A phenylalanine in a helix near the end of the chain stands out at this binding site, with several binder side chains gathered around it. It belongs to the target, a PemK/MazF family toxin of a type II toxin-antitoxin system from Congzhengia.

Target sequence: MNQIRTGDIFLVDFKADTSSNIIRGFRPAIVVKTSNNSPLIHLVPLSTSVRKKLNCFHIKITGYGLDKPSIALIEQICPMDKSKLGKKIGSISKKSELQHILNSVKHFFELDAA

The starting minibinder, 76 residues long: MTVEEKLEYAARRYAGDDNAAQILAIRMMKTEEERRRAVEIMEERYGGRDPELLASFKSHVELKDMLQRESEEAAA

Structure prediction before any mutation:
């Protein structure tokens, strides 16, 4: 069994877990948290939509096995059972970039939301 | 706002998007004590009825608790 580590990028089938009738393919996502207490991990989905106006929770990611330049959508972070992960695409091997992503998750949860 | 009110507000704000609602509620809860109380409430509401929803909520709480502890350690 392959170990899942923070920074790994997997294809994830989001359509299997939605109430929508819309067929959706696998989407890449970055692992940002694992847990010893639960099979749930936290994923940050990636989008190839480069037309969006970026904010501080939209981080450009290129390489690491991705076919296209992508944007990590920190605000769309979600838990997922690790059994639902698809193919591993790669991993964020540049430590400074991984730390930037993790810091952005931290800042997202620390901001006032009222 | 009480913990109960934060949960209700988030559920209404993001009706139909449980993940977004849980994230909003948890972001509004500044202390580990509030988040612990929220888990108790969610366990009572969903523990036997929607364990997947409860597990997702608890995983978000664990994430925020971990991030907050790391911040406190860095500041010490």
């Amino acid at each position: 069994m392959n170990q899942i580590r923070t920074g790994d990028i997997f294809l994830v089938d989001f359509k299997a877990d939605t109430s929508s009738n819309i067929i959706r393919g696998f989407r890449p996502a970055i692992v940002v948290k694992t847990s010893n207490n639960s099979p749930l991990i936290h994923l940050v989905p990636l989008s190839t939509s480069v037309r969006k106006k970026l904010n501080c929770f939209h981080i450009k990611i290129t390489g690491y096995g991705l076919d296209k330049p992508s944007i990590a959508l920190i605000e769309q972070i979600c838990p997922m059972d690790k059994s639902k992960l698809g193919k591993k695409i790669g991993s964020i091997s540049k430590k400074s970039e991984l730390q930037h992503i993790l810091n952005s998750v931290k800042h997202f949860f620390e901001l006032d939301a009222a | 706002m009480t913990v109960e009110e934060k949960l209700e507000y988030a559920a209404r704000r993001y009706a139909g998007d449980d993940n977004a609602a849980q994230i909003l509620a948890i972001r509004m809860m500044k202390t580990e004590e509030e988040r612990r109380r929220a888990v108790e409430i969610m366990e009572e509401r969903y523990g036997g009825r929607d364990p997947e929803l409860l597990a997702s909520f608890k995983s978000h709480v664990e994430l925020k608790d971990m991030l907050q502890r790391e911040s406190e350690e860095a500041a010490a």

That phenylalanine is Phe109, and the binder approaches it with helices 2 and 4. All structures and binding changes here come from prediction, not measurement. Each mutant carries edits to the binder, and is made from and compared with the incumbent, the best design so far.

What happens with Asn19Ile + Glu62His, in helices 2 and 4 respectively?

Result: The mutant is a far poorer predicted binder, with no reliable placement on the target. Asn19 hydrogen-bonds to the backbone of target Ile77, while Glu62 forms a salt bridge with target Lys33. Isoleucine's side chain cannot hydrogen-bond and histidine has no negative charge, so either edit could be responsible.

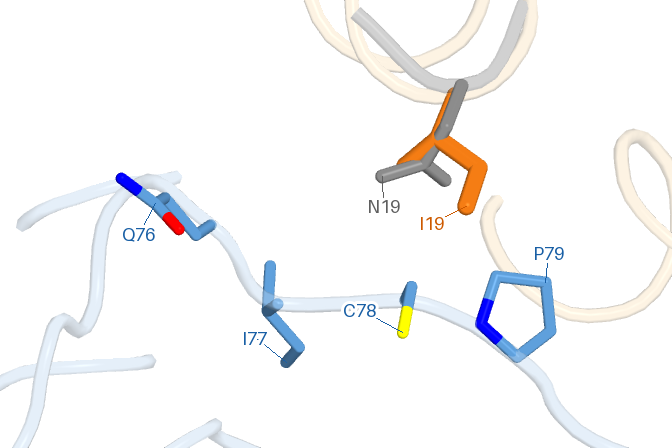
Asn19Ile overlaid on the incumbent's pose, with the old side chain gray, the new one orange and target residues, including Ile77 and Cys78, blue. Each close-up shows one of several predicted models, with close polar atoms joined by dashes; a bond that most other predictions lack is treated as absent in the text.

How does Lys64Pro fare in helix 4?

Result: It is predicted to weaken binding greatly. Lys64 lies against target Phe109 and hydrogen-bonds to its backbone. Proline cannot supply that bond and tends to break helices, which may explain why no convincing complex emerges.

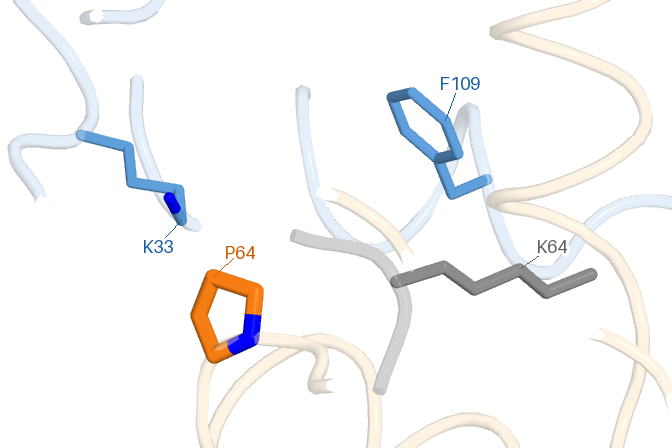
Lys64Pro overlaid on the incumbent's pose, near target Lys33 and Phe109.

What about Leu63Arg, one position earlier?

Result: This is a much poorer predicted binder, with an uncertain pose. Leu63 nestles among target Lys33, His42 and Phe109. Arginine would probably bury a positive charge there, close to a positive lysine.

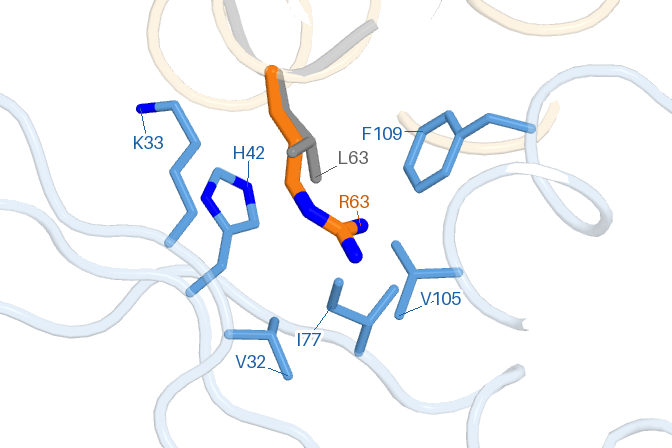
Leu63Arg set on the incumbent's pose, among target Lys33, His42 and Phe109.

What does Arg27Lys + Leu63Asn do, with one edit in each contacting helix?

Result: Predicted binding weakens sharply, and the mutant cannot be placed with confidence. Arg27 hydrogen-bonds to the backbone of target Phe108 and touches Phe109 and Ala113. Lysine changes that bonding geometry, while asparagine puts a polar amide in leucine's largely nonpolar niche. The two effects cannot be separated.

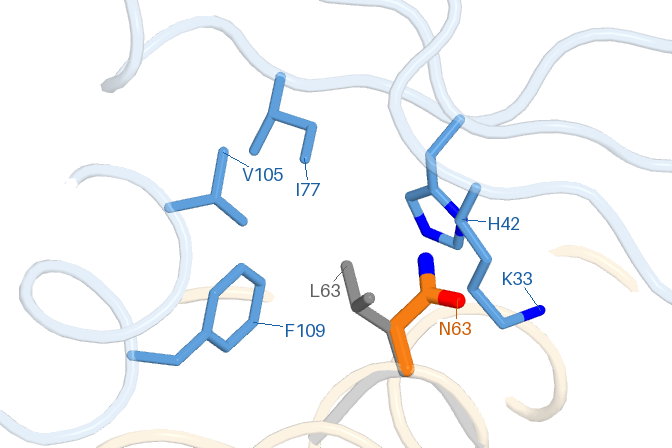
Leu63Asn superimposed on the incumbent's pose, with target Lys33, His42 and Phe109.

How does Ser56Lys, in helix 4, compare?

Result: The mutant is a better predicted binder and becomes the incumbent. Serine only grazes target Leu40 and Pro79, whereas lysine rests against Pro79, its longer hydrocarbon stem plausibly suiting the nonpolar ring. Binder Ile23 also trades contact with target Ile77 for Phe109.

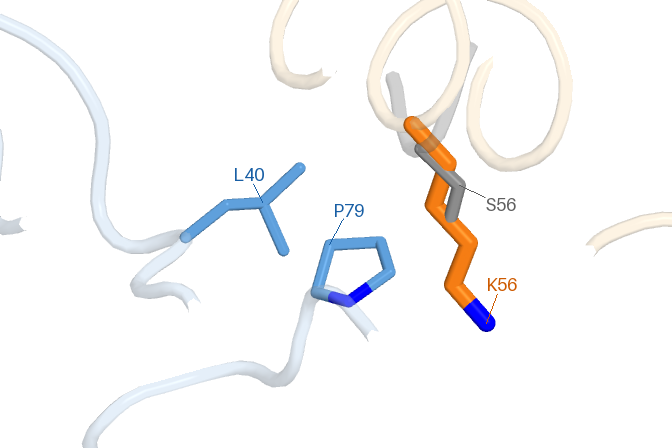
Ser56Lys beside target Leu40 and Pro79.

What follows from His60Lys, a turn further along?

Result: It is predicted to weaken binding greatly. Both side chains touch target Pro79, but lysine loses the hydrogen bond to target His42. Other contacts rearrange too, and although binder Ser59 now bonds to His42, that apparently does not compensate.

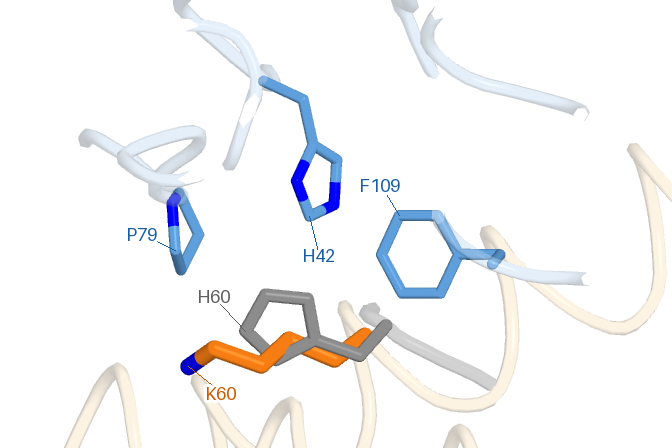
His60Lys with target His42, Pro79 and Phe109.

What is the effect of Ile23Met in helix 2?

Result: The mutant is a far poorer predicted binder. Methionine keeps isoleucine's contacts with target Phe108 and Phe109 and adds Ile77, so the local contacts do not explain the drop. Shifts elsewhere might contribute: binder Arg27 and Lys30 leave target Phe109 and Asp112, respectively, and both pair with Glu110.

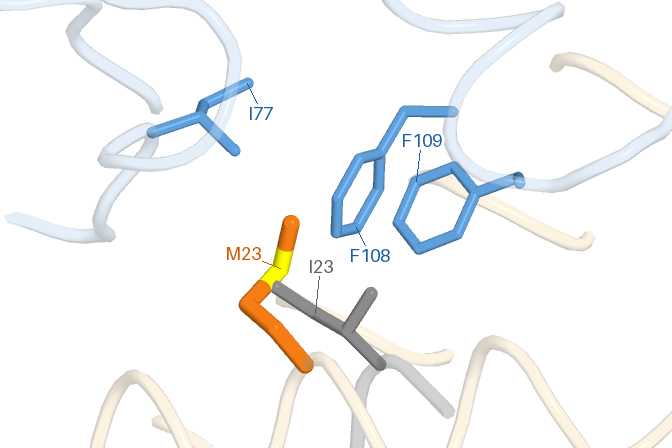
Ile23Met with target Ile77, Phe108 and Phe109.

What does reversing a charge in helix 4 with Lys64Glu do?

Result: Predicted binding is much weaker, and no dependable pose is found. Unlike lysine, glutamate cannot donate a hydrogen bond to the backbone of target Phe109, and nearby target Glu110 may repel it.

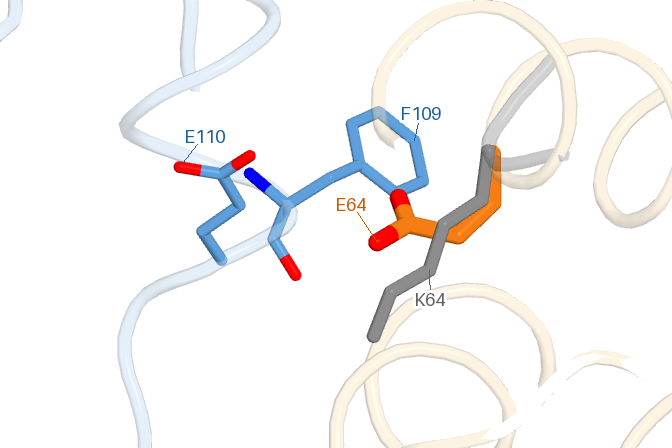
Lys64Glu overlaid on the incumbent's pose, beside target Phe109 and Glu110.

How does Ser59Ala, which removes a hydroxyl from helix 4, turn out?

Result: It is predicted to strengthen binding, and joins Lys56 in the incumbent. Both residues touch target Leu40, so the contacts offer no clear reason. Alanine may suit that nonpolar neighbor better, and it generally favors helices.

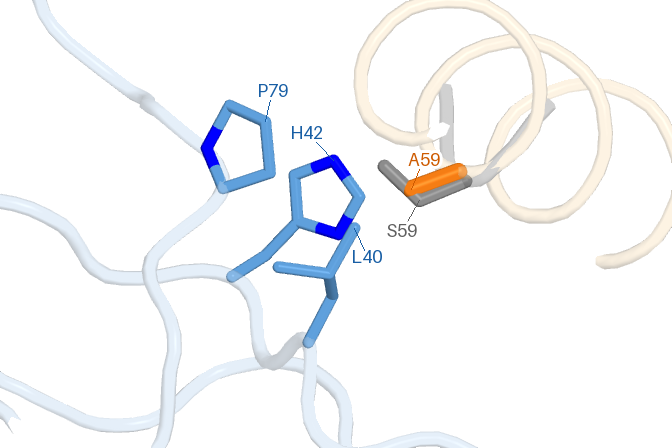
Ser59Ala near target Leu40, His42 and Pro79.

What comes of Met28Ile + Leu63Tyr, in helices 2 and 4?

Result: This is a far poorer predicted binder, without a trustworthy pose. Met28 touches the target's last residue, Ala114, a contact isoleucine might lose. Tyrosine may be too bulky or polar for leucine's place beside target Phe109, but neither edit is isolated.

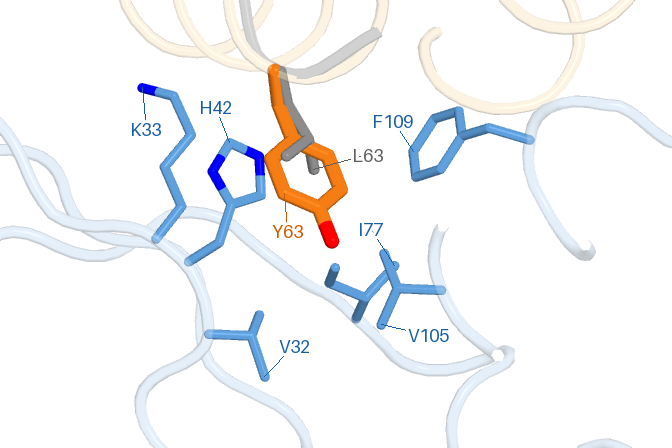
Leu63Tyr set on the incumbent's pose, among target Lys33, His42 and Phe109.

Where does His60Asn + Leu67Gln, placing two amides in helix 4, lead?

Result: The pair is predicted to weaken binding severely, leaving the pose unresolved. In the incumbent, His60 bonds to target His42, and Leu67 leans on target Val105 and Lys106. Polar glutamine may cover that helical surface poorly, though this mutant alone cannot assign blame.

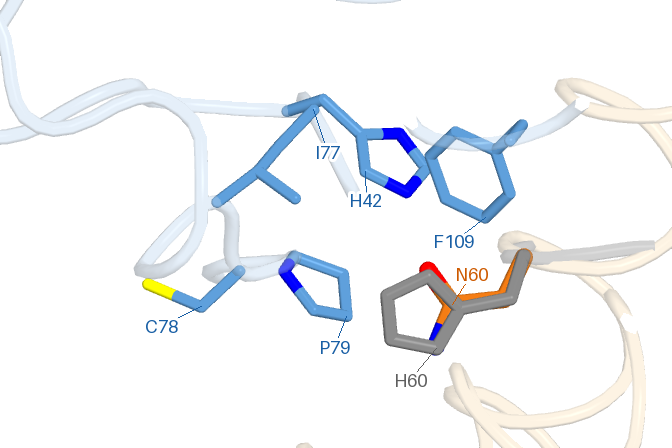
His60Asn superimposed on the incumbent's pose, near target His42 and Pro79.

And what of His60Asn + Glu62Asp, in the same helix?

Result: The mutant is a better predicted binder, and both edits pass into the incumbent. Asn60 preserves the bond to target His42 and the contact with Pro79. The shorter Asp62 gives up the salt bridge and scarcely reaches target Lys33. Binder Ile26 and Ser71 also lose their contacts with target Phe109 and Lys106, respectively, so the gain is not evident from contacts. Since Asn60 is tolerated here, Leu67Gln becomes the likelier culprit in the previous mutant.

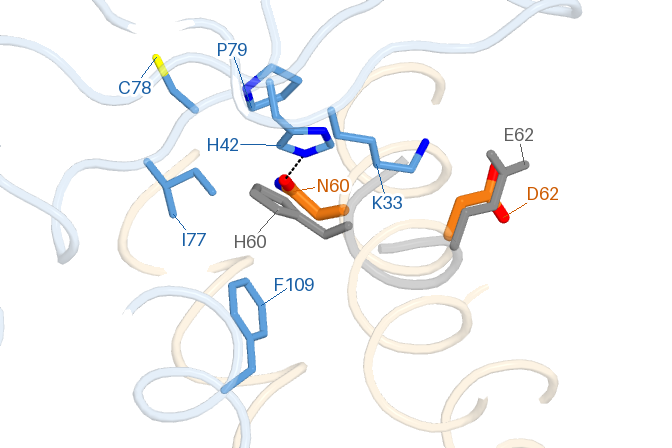
His60Asn + Glu62Asp with target Lys33, His42 and Pro79.

What happens when Arg27Ile takes a charge out of helix 2?

Result: Predicted binding is about unchanged, and the incumbent keeps Arg27. Isoleucine still touches target Phe109 but loses Ala113 and Phe108, including the backbone hydrogen bond. That suggests the bond is dispensable, and points toward Leu63Asn as the problem in the earlier pair with Arg27Lys.

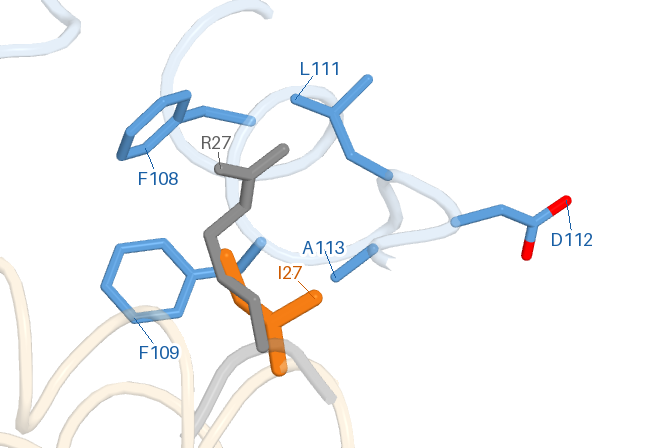
Arg27Ile near target Phe108, Phe109 and Ala113.

How does Ala59Tyr, adding a ring to helix 4, compare?

Result: It is a poorer predicted binder. Alanine touches only target Leu40, whereas tyrosine also reaches Ser35, Ser38, Ile41 and His42 and hydrogen-bonds to the Leu40 backbone. Crowding, or the burial of polar groups, may cost more than these contacts return.

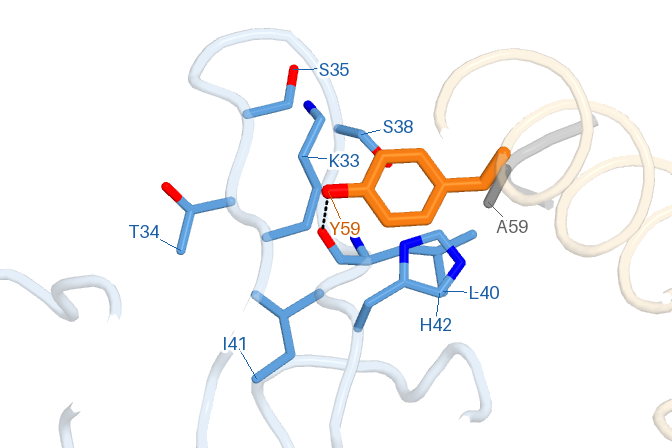
Ala59Tyr among target Ser35, Ser38, Leu40, Ile41 and His42.

What does Lys64Tyr + Leu67Pro do to the same helix?

Result: It is predicted to weaken binding greatly, and no credible complex is modelled. Both original residues touch target Phe109, with Lys64 bonding to its backbone. Tyrosine may fail to reproduce that bond, and proline probably distorts the helix.

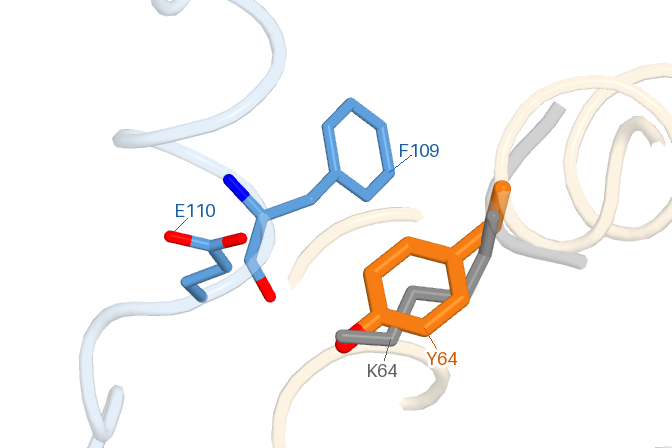
Lys64Tyr overlaid on the incumbent's pose, beside target Phe109 and Glu110.

How does Leu63Phe + Ser71Ala, also in helix 4, fare?

Result: The mutant is a poorer predicted binder. Phenylalanine keeps leucine's partners and adds target Val32, Ile77 and Val105, while binder Leu67 loses Val105. Ala71 lacks serine's hydrogen bond to target Glu110. The ring may displace its neighbor, or the missing bond may matter.

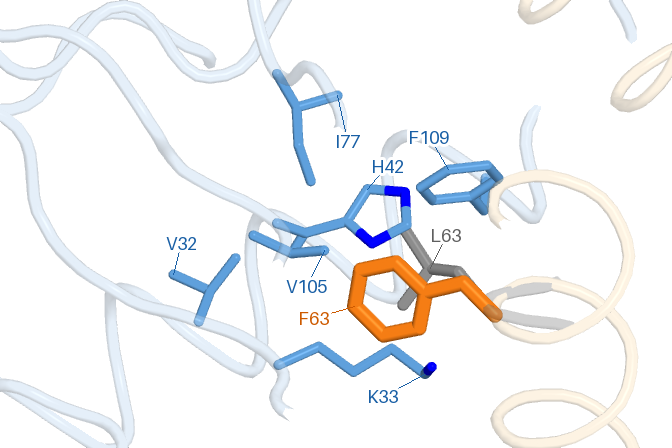
Leu63Phe among target Val32, Lys33, His42, Ile77, Val105 and Phe109.

The best design overall carries Ser56Lys + Ser59Ala + His60Asn + Glu62Asp. It is a far better predicted binder than the start, with a confidently modelled interface.

Final sequence: MTVEEKLEYAARRYAGDDNAAQILAIRMMKTEEERRRAVEIMEERYGGRDPELLAKFKANVDLKDMLQRESEEAAA

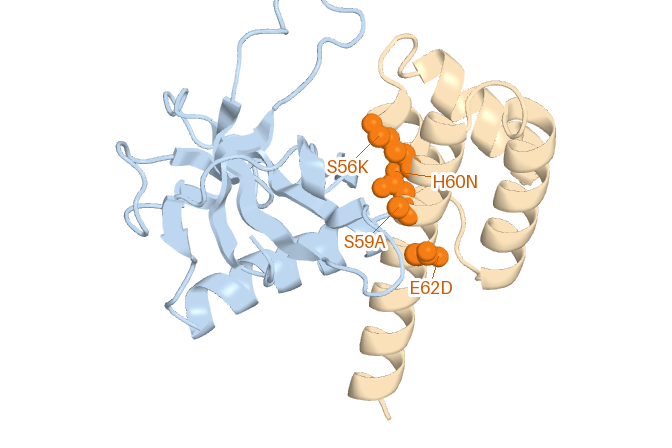
The final complex, with the target pale blue, the binder pale orange and the side chains of Lys56, Ala59, Asn60 and Asp62 as orange spheres.

Against this target, the predictions favor a binder that surrounds Phe109 with moderately sized aliphatic side chains: isoleucine at 23 and leucines at 63 and 67, although the evidence for 67 comes only from paired edits. They also favor lysine at 64, bonding to the Phe109 backbone, and a compact polar residue at 60, asparagine or histidine, bonding to target His42. Near target Pro79 and Leu40, they prefer lysine at 56 and a small alanine at 59. Position 27 accepts arginine or isoleucine, and the salt bridge from 62 appears optional, at least alongside Asn60.

The changes to avoid are proline in helix 4, lysine at 60, a negative charge at 64, methionine at 23, and arginine or, less certainly, other polar or aromatic residues at 63. Touching more of this surface is not enough, since the mutants that extend their contacts at 23, 59 and 63 are all poorer predicted binders.